# Substitutions in a minibinder against a PUM-HD domain-containing protein

The surface covered by the binder was a mostly helical patch of a PUM-HD domain-containing protein from Protostomia, where aliphatic side chains lay among charged and polar ones.

Target sequence: MYGCRVIQKALECITQDQQKDIVRELDGHVLKCVKDQNGNHVVQKCIECVDPMALQFIINAFQGQVFTLSTHPYGCRVIQRILEHCTGDQTSQCLRSYTNIPNSCYRDQYGNYVIQHVLEHGKPEDKSKIVGVVRGGVLKLSQHKFASNVVEKWV

Starting minibinder, 75 residues: AIKKLLQEVKEELEFEKFEYRLTERILKVLSRNNGGDAVKKLTQILEQALKRMKRLILRLEDEIEQMQKEAEEKA

Co-folded model of the target and the binder:
């Protein structure tokens, strides 16, 4: 994606109503942008700056993709921005597929950070599922390079 | 082989057209703002980006046409 930094700067310089008008163009292209070396930063900037109500199409585009994106080098960061900036309803919709997180996600170089963000920003139900996994595997997870970060965050 | 490559180029073209439309919409918004030097500089950079994207779009369209012709000739 050309002009990635300039697009991000332009989003900072305009009003929220103007931002809403512009971000409609992302619809239909969200997942490709998120996986793009440059485009993921535009999506992250939108999540940080644009009214969350105007970003529902991003949440919808993530349906069924959350585990794949959690282990993606760029997708994991976009999910973290969603957890930090979007509404409770939007984060709940995004996390609905997280009820059965594969153990491989805890051990992933990117996925462990998403799990840590759920521990910090998630609803009690989502946190409880992760705590249950951590409690059941404290010793094993603590010995792993990346999963130990999740154990450390929990305590 | 050629069908997979053709599909990849078509997807690249659609993404470039999306980036063009996004940049064009941003320019439209910026042109309505009576901004200072920063807005003028952003506008100039984005106008140059549109020119580059247009050239790439035209090249991708030509590549698709050529690949379709080659696939037809080999069929």
């Amino acid at each position: 994606m050309y002009g990635c930094r300039v697009i991000q700067k332009a989003l900072e310089c305009i009003t929220q109503d103007q931002q809403k008008d512009i971000v409609r163009e992302l619809d239909g292209h969200v997942l490709k942008c998120v996986k793009d070396q440059n485009g993921n930063h535009v999506v992250q900037k939108c999540i940080e700056c644009v009214d969350p109500m105007a970003l529902q199409f991003i949440i919808n585009a993530f349906q069924g993709q959350v585990f794949t994106l959690s282990t993606h080098p760029y997708g994991c960061r976009v999910i973290q921005r969603i957890l930090e900036h979007c509404t409770g309803d939007q984060t709940s919709q995004c996390l609905r597929s997280y009820t059965n997180i594969p153990n491989s996600c805890y051990r992933d170089q990117y996925g462990n950070y998403v799990i840590q963000h759920v521990l910090e920003h998630g609803k009690p139900e989502d946190k409880s599922k992760i705590v249950g996994v951590v409690r059941g595997g404290v010793l094993k997870l603590s010995q792993h390079k990346f999963a130990s970060n999740v154990v450390e965050k929990w305590v | 082989a050629i069908k997979k490559l053709l599909q990849e180029v078509k997807e690249e073209l659609e993404f470039e057209k999306f980036e063009y439309r996004l940049t064009e919409r941003i320019l439209k918004v910026l042109s309505r703002n009576n901004g200072g030097d920063a807005v003028k500089k952003l506008t100039q950079i984005l106008e140059q980006a549109l020119k580059r994207m247009k050239r790439l779009i035209l090249r991708l369209e030509d590549e698709i046409e050529q690949m379709q012709k080659e696939a037809e000739e080999k069929a």

All structures and effects on binding described here came from computational prediction, and none was measured. Each round made substitutions in the incumbent, the best design so far.

## Round 1: I45E, L56K

I45E and L56K put charges on the binder's second helix. The starting design had no reliable placement on the target, so the old contacts were unknown. The predicted effect on binding was favorable, and both were kept.

Binder E45 rested against target V6, while K56 grazed target Y2. Removing hydrophobic surface may have discouraged competing placements, though these sparse contacts explained little.

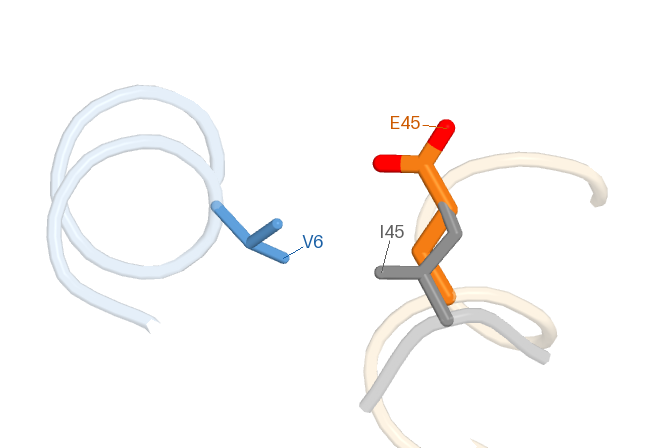
I45E beside target V6, with the old side chain in gray, the new one in orange and target residues in blue. The close-ups each come from a single predicted structure, whose polar contacts are dashed; the text counts only contacts that most of the models share.

## Round 2: V9T, F15V, E19L, S31E

On the binder's first helix, F15 had touched target K32 and C33, while E19 met target M1 and hydrogen-bonded to the backbone of Y2 and G3. Binder V9 and S31 had no stable contacts. In predicted binding, the set improved on the incumbent and was carried forward.

V15 kept the old partners and added target D36, and L19 settled against target N38, G39 and V42. Binder E14 gained a salt bridge to target K32. Leucine probably suited the nonpolar surface at V42 better than a carboxylate would, but no substitution was isolated.

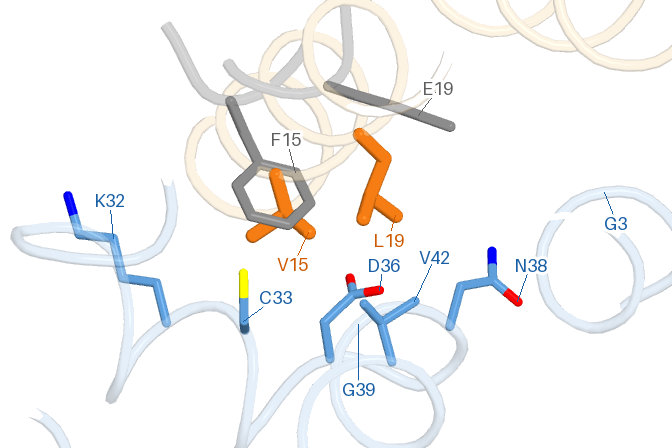
F15V and E19L among target K32, C33, D36, N38, G39 and V42.

## Round 3: E14R, L22I, I26R, V29S

Binder E14 had paired with target K32. Further along, L22 had touched target I22 and E25, I26 target L11 and I22, and V29 target I14 and Q18. The computed effect was severely detrimental.

The variant no longer docked reliably. Plausibly, one arginine repelled target K32 while the other forced a charge into a hydrophobic patch.

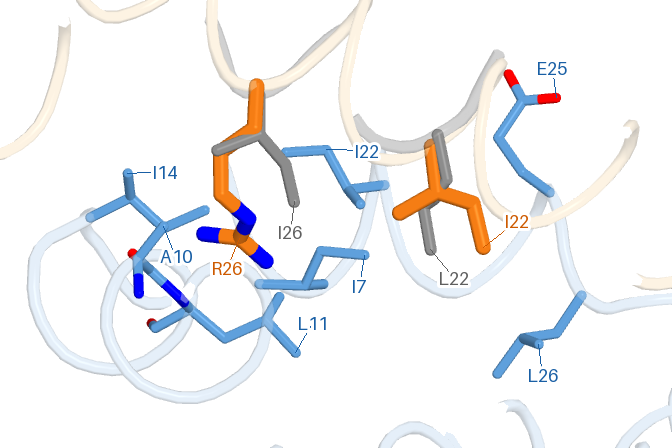
I26R and L22I, laid onto the earlier design's pose, near target L11, I14, I22 and E25.

## Round 4: E12N, E14I, V15I, R21L

Binder E14 had bridged to target K32, and V15 lay against target K32, C33 and D36. E12 had only brushed target D36 and Q37, as R21 had target H29. Relative to the incumbent, these substitutions made a far poorer predicted binder.

I15 kept valine's partners, but the other new residues held no contacts, and binder I26 lost target L11. Losing the charge pair with K32 was a likely contributor.

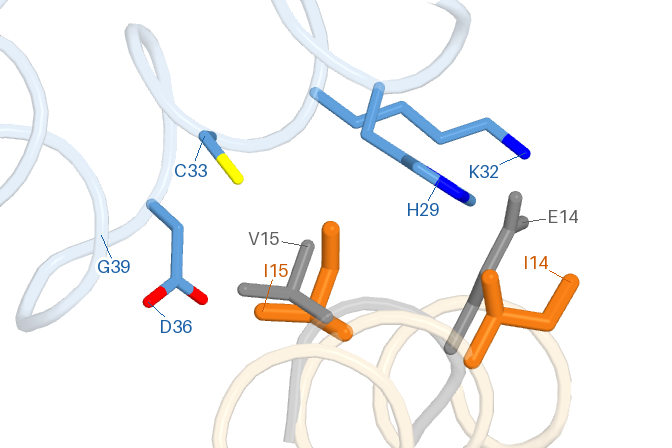
V15I and E14I near target H29, K32, C33 and D36.

## Round 5: E12A, F18Y

Binder E12 had skimmed target D36 and Q37, while F18 sat against target E25, L26, H29 and C33. When the pair was evaluated, the prediction was unfavorable.

A12 still grazed target D36. Y18 kept the ring's contacts and added hydrogen bonds to the backbone of target E25 and L26. These may not have repaid the cost of stripping water from its hydroxyl.

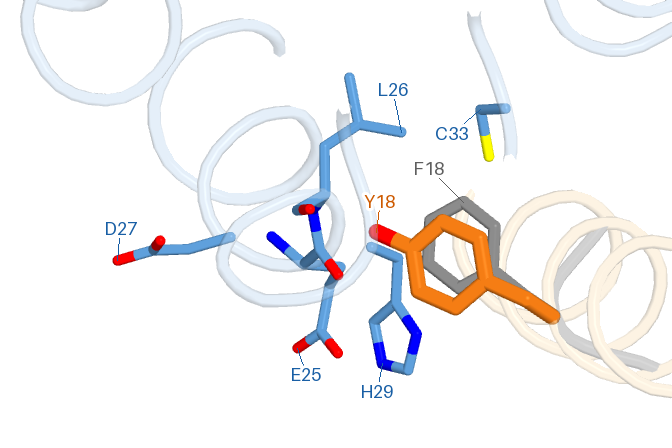
F18Y beside target E25, L26, H29 and C33.

## Round 6: R21Q, E45L

Binder R21 had just reached target H29, and E45 had leaned on target V6. In modelled binding, the pair was neither a gain nor a loss, so the incumbent stayed.

Q21 made no lasting contact, while L45 still met V6. That contact apparently needed only a stretch of hydrocarbon, which glutamate and leucine both supply.

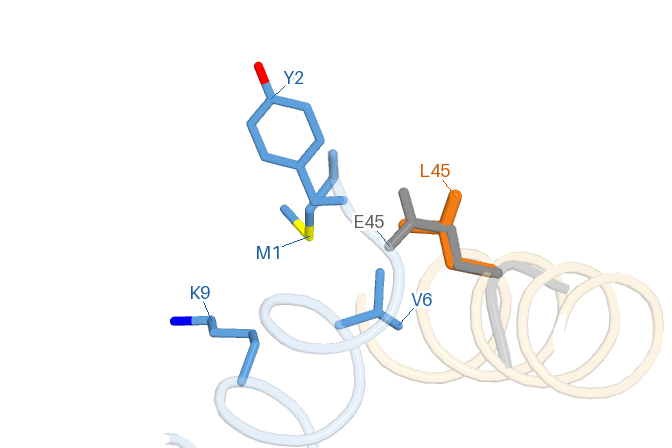
E45L near target M1, Y2, V6 and K9.

## Round 7: L46Y, K56Q

Binder L46 had covered target V6 and A10, and K56 by now grazed target Q37 and N38. The predicted effect on binding was detrimental.

Y46 touched target V6 and hydrogen-bonded to its backbone but lost A10, and Q56 held no contact. On the first helix, binder I26 exchanged target L11 for I7, suggesting that the larger ring had shifted the binder.

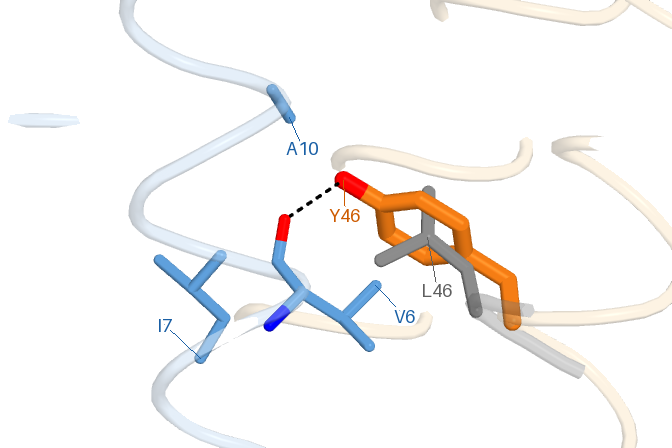
L46Y beside target V6, I7 and A10.

## Round 8: E11D, L22M

Binder E11 had lacked a stable partner, while L22 lay on target I22 and E25. The substitutions made a better predicted binder, which became the incumbent.

D11 formed a salt bridge with target K32, and M22 reached target L11, I22 and V42. Binder E14 gained a hydrogen bond to target H29, and R21 a salt bridge to target E25. The shorter acid may have been better placed, and flexible methionine may have fitted the hydrophobic surface more closely. Their contributions could not be separated.

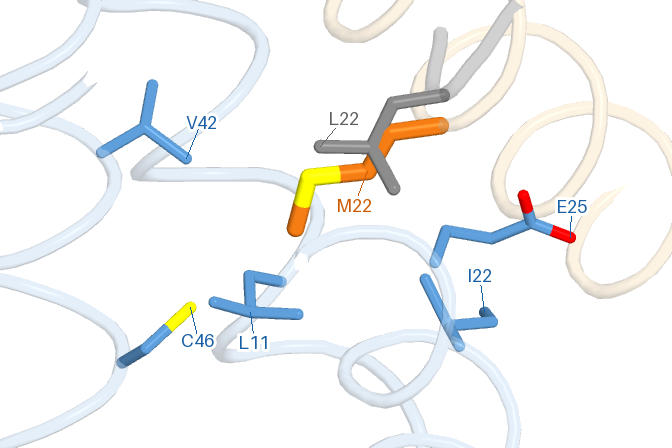
L22M among target L11, I22, E25, V42 and C46.

## Round 9: V15L, R25V, L30F, N33T

Binder R25 had formed salt bridges with target D21 and E25 and touched I22. V15 had met target K32, C33 and D36, L30 target I14, and N33, faintly, target Q18. The computational call was strongly unfavorable.

V25 touched target I22 and E25 without the salt bridges, and L15 retained only target D36. F30 added target A10, and T33 hydrogen-bonded to target Q18. These gains probably could not offset the lost charge pairs and looser packing around K32.

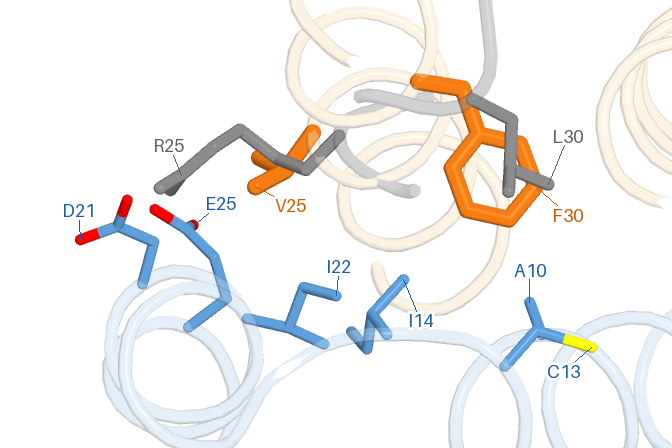
R25V and L30F near target A10, I14, D21, I22 and E25.

## Round 10: V29I, R52M

Binder V29 had rested on target I14 and Q18, whereas R52 had no regular partner. Predicted binding neither rose nor fell appreciably, and the incumbent remained.

I29 added target I22, and M52 found target Y2. Perhaps these contacts were too peripheral to matter.

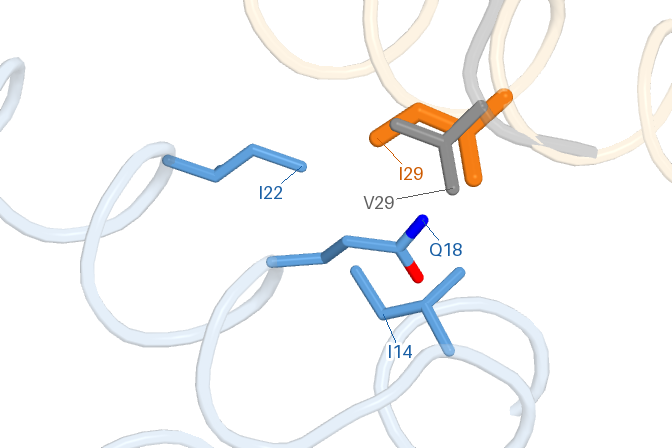
V29I beside target I14, Q18 and I22.

## Round 11: D11S, L19I, E45D, L46D

Binder D11 had paired with target K32, and L19 had touched target V42. E45 and L46 had shared target V6, with L46 also on target A10. The modelled effect was highly detrimental.

S11 lost the salt bridge, and I19 moved to target G3, C4 and N38. D45 lost contact, and D46 scarcely reached V6. Several parts of the interface apparently weakened together, with short, charged aspartate a poor match for valine.

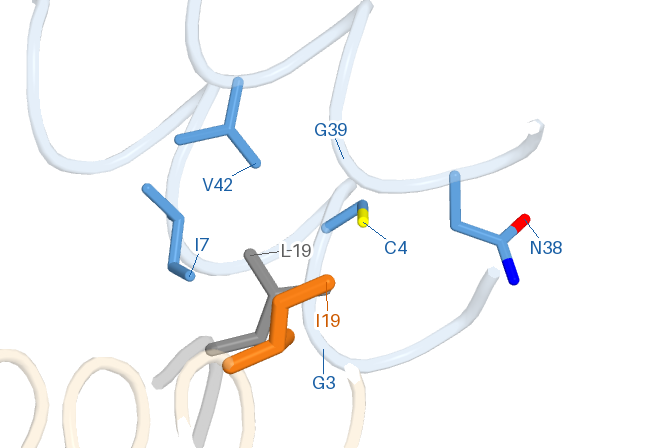
L19I among target G3, C4, N38 and V42.

## Round 12: D11S, L46Q

Binder D11, the partner of target K32, changed alongside L46, which had covered target V6 and A10. The result was a poorer predicted binder than the incumbent.

S11 only brushed K32. Q46 touched V6 and hydrogen-bonded to its backbone but left A10, as tyrosine had. Either the missing salt bridge or a polar group on nonpolar surface could have been responsible.

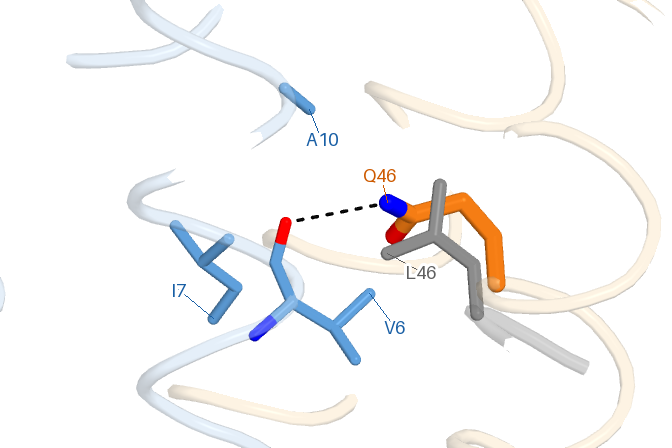
L46Q beside target V6, I7 and A10.

## Round 13: D11L, L19F

Binder D11 had bridged to target K32, and L19 had leaned on target V42. The prediction for this pair was strongly unfavorable.

L11 touched K32 but could not pair with its charge. F19 spread across target M1, I7, C33, G39 and V42, while binder E14 lost target H29 and V15 lost target C33. The ring may have crowded its neighbors, compounding the loss of the salt bridge.

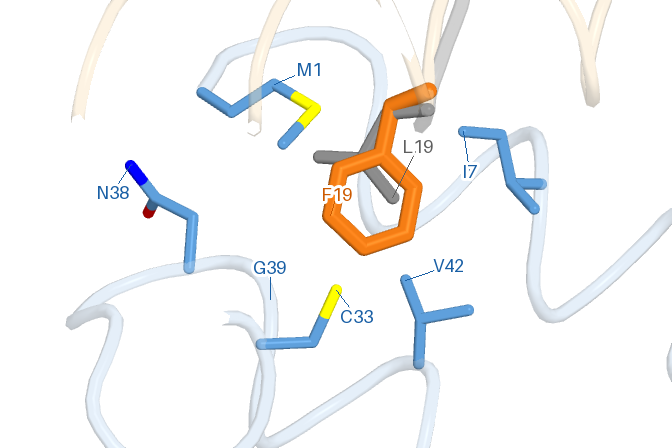
L19F among target M1, I7, C33, G39 and V42.

## Round 14: V15I, R21D

Binder V15 had touched target K32, C33 and D36. R21 now held a salt bridge to target E25 and a hydrogen bond to target H29. In computed binding, the pair was a step backward.

I15 preserved valine's contacts, but D21 made none, and binder M22 lost target L11. An acid near target E25 was the likelier cause, though V15I was never tested alone. Neutral glutamine had been tolerated in round 6, when the incumbent lacked this salt bridge.

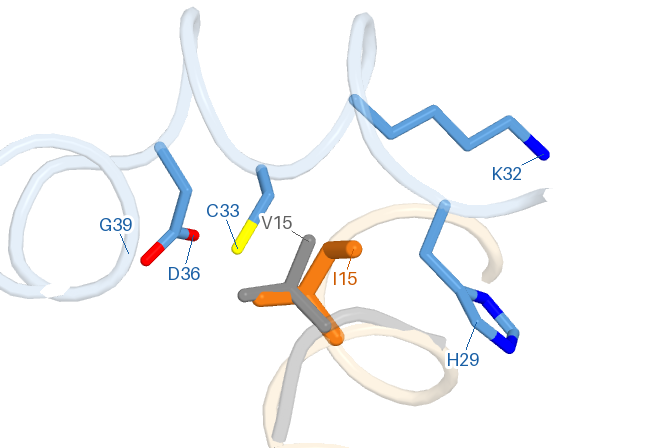
V15I near target K32, C33 and D36.

## Round 15: F18A, I64V

Binder F18 had lain against target E25, L26, H29 and C33, while I64 had no stable contact. The predicted effect was favorable, and both substitutions were kept.

A18 touched only target H29, and V64 remained without a partner. However, binder R21 now packed against target E25, and M22 against target E25 and L26. Removing the ring probably let these neighbors settle closer, although I64V may have contributed.

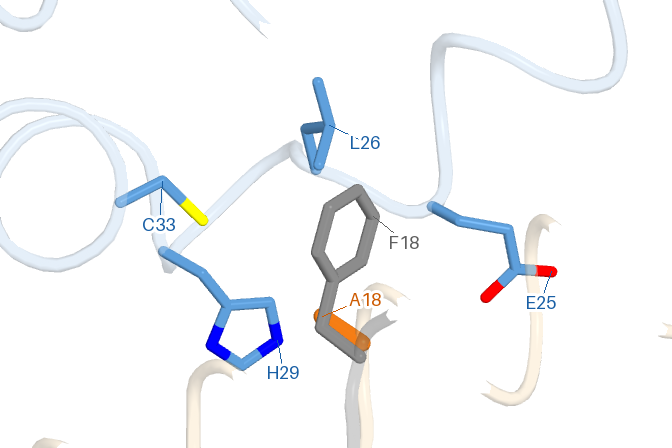
F18A beside target E25, L26, H29 and C33.

## Round 16: T43I, L46A

Binder T43 had no lasting contact, while L46 covered target V6 and A10. The substitutions gave a roughly equivalent predicted binder and were not adopted.

I43 found no partner, and A46 merely grazed V6. Binder L19, M22 and I26 picked up target I7, possibly compensating for lost packing.

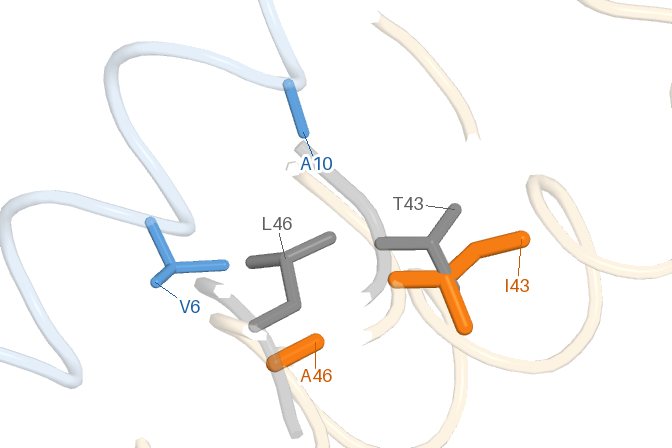
L46A and T43I with target V6 and A10.

## Round 17: V29I, L46A

Binder V29 had touched target I14 and Q18, and L46 target V6 and A10. The computational call was neutral, leaving the incumbent in place.

I29 kept valine's partners, A46 hardly reached V6, and the shift toward target I7 recurred. Leucine at position 46 thus seemed dispensable when its replacement was small and nonpolar.

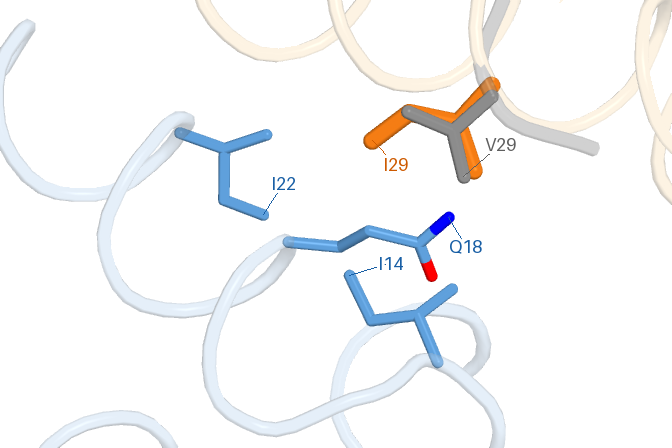
V29I with target I14, Q18 and I22.

## The final design and the target's preferences

The best design came from round 15 and was predicted to bind far better than the start. It carried V9T, E11D, F15V, F18A, E19L, L22M, S31E, I45E, L56K and I64V.

Final sequence: AIKKLLQETKDELEVEKALYRMTERILKVLERNNGGDAVKKLTQELEQALKRMKRKILRLEDEVEQMQKEAEEKA

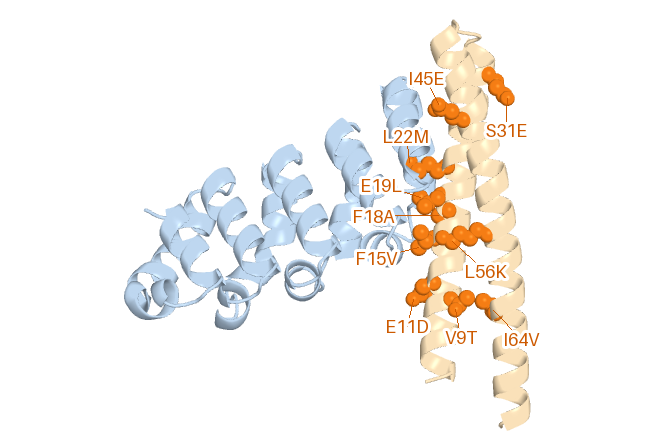
The final complex, with the target in pale blue, the binder in pale orange and side chains that differ from the start as orange spheres.

The predictions favored an aliphatic stripe on the binder's first helix. L19, M22, T23, I26, V29 and L30 covered target I7, A10, L11, I14, I22, L26 and V42, with small side chains at binder positions 15 and 18. From the second helix, L42, E45, L46 and M53 met the target between V6 and C13.

They also favored complementary charges beside that stripe: acids at binder positions 11 and 14 for target K32, arginine at 21 for target E25 and H29, and arginine at 25 for target D21 and E25.

Predicted binding suffered in variants that broke these charge pairs, put arginine at binder position 26, used tyrosine at 18 or phenylalanine at 19, or placed tyrosine, glutamine or aspartate at 46. Because substitutions always came in groups, each preference remained an inference. Overall, the predictions rewarded close fit and matched charge more consistently than added bulk or extra hydrogen bonds.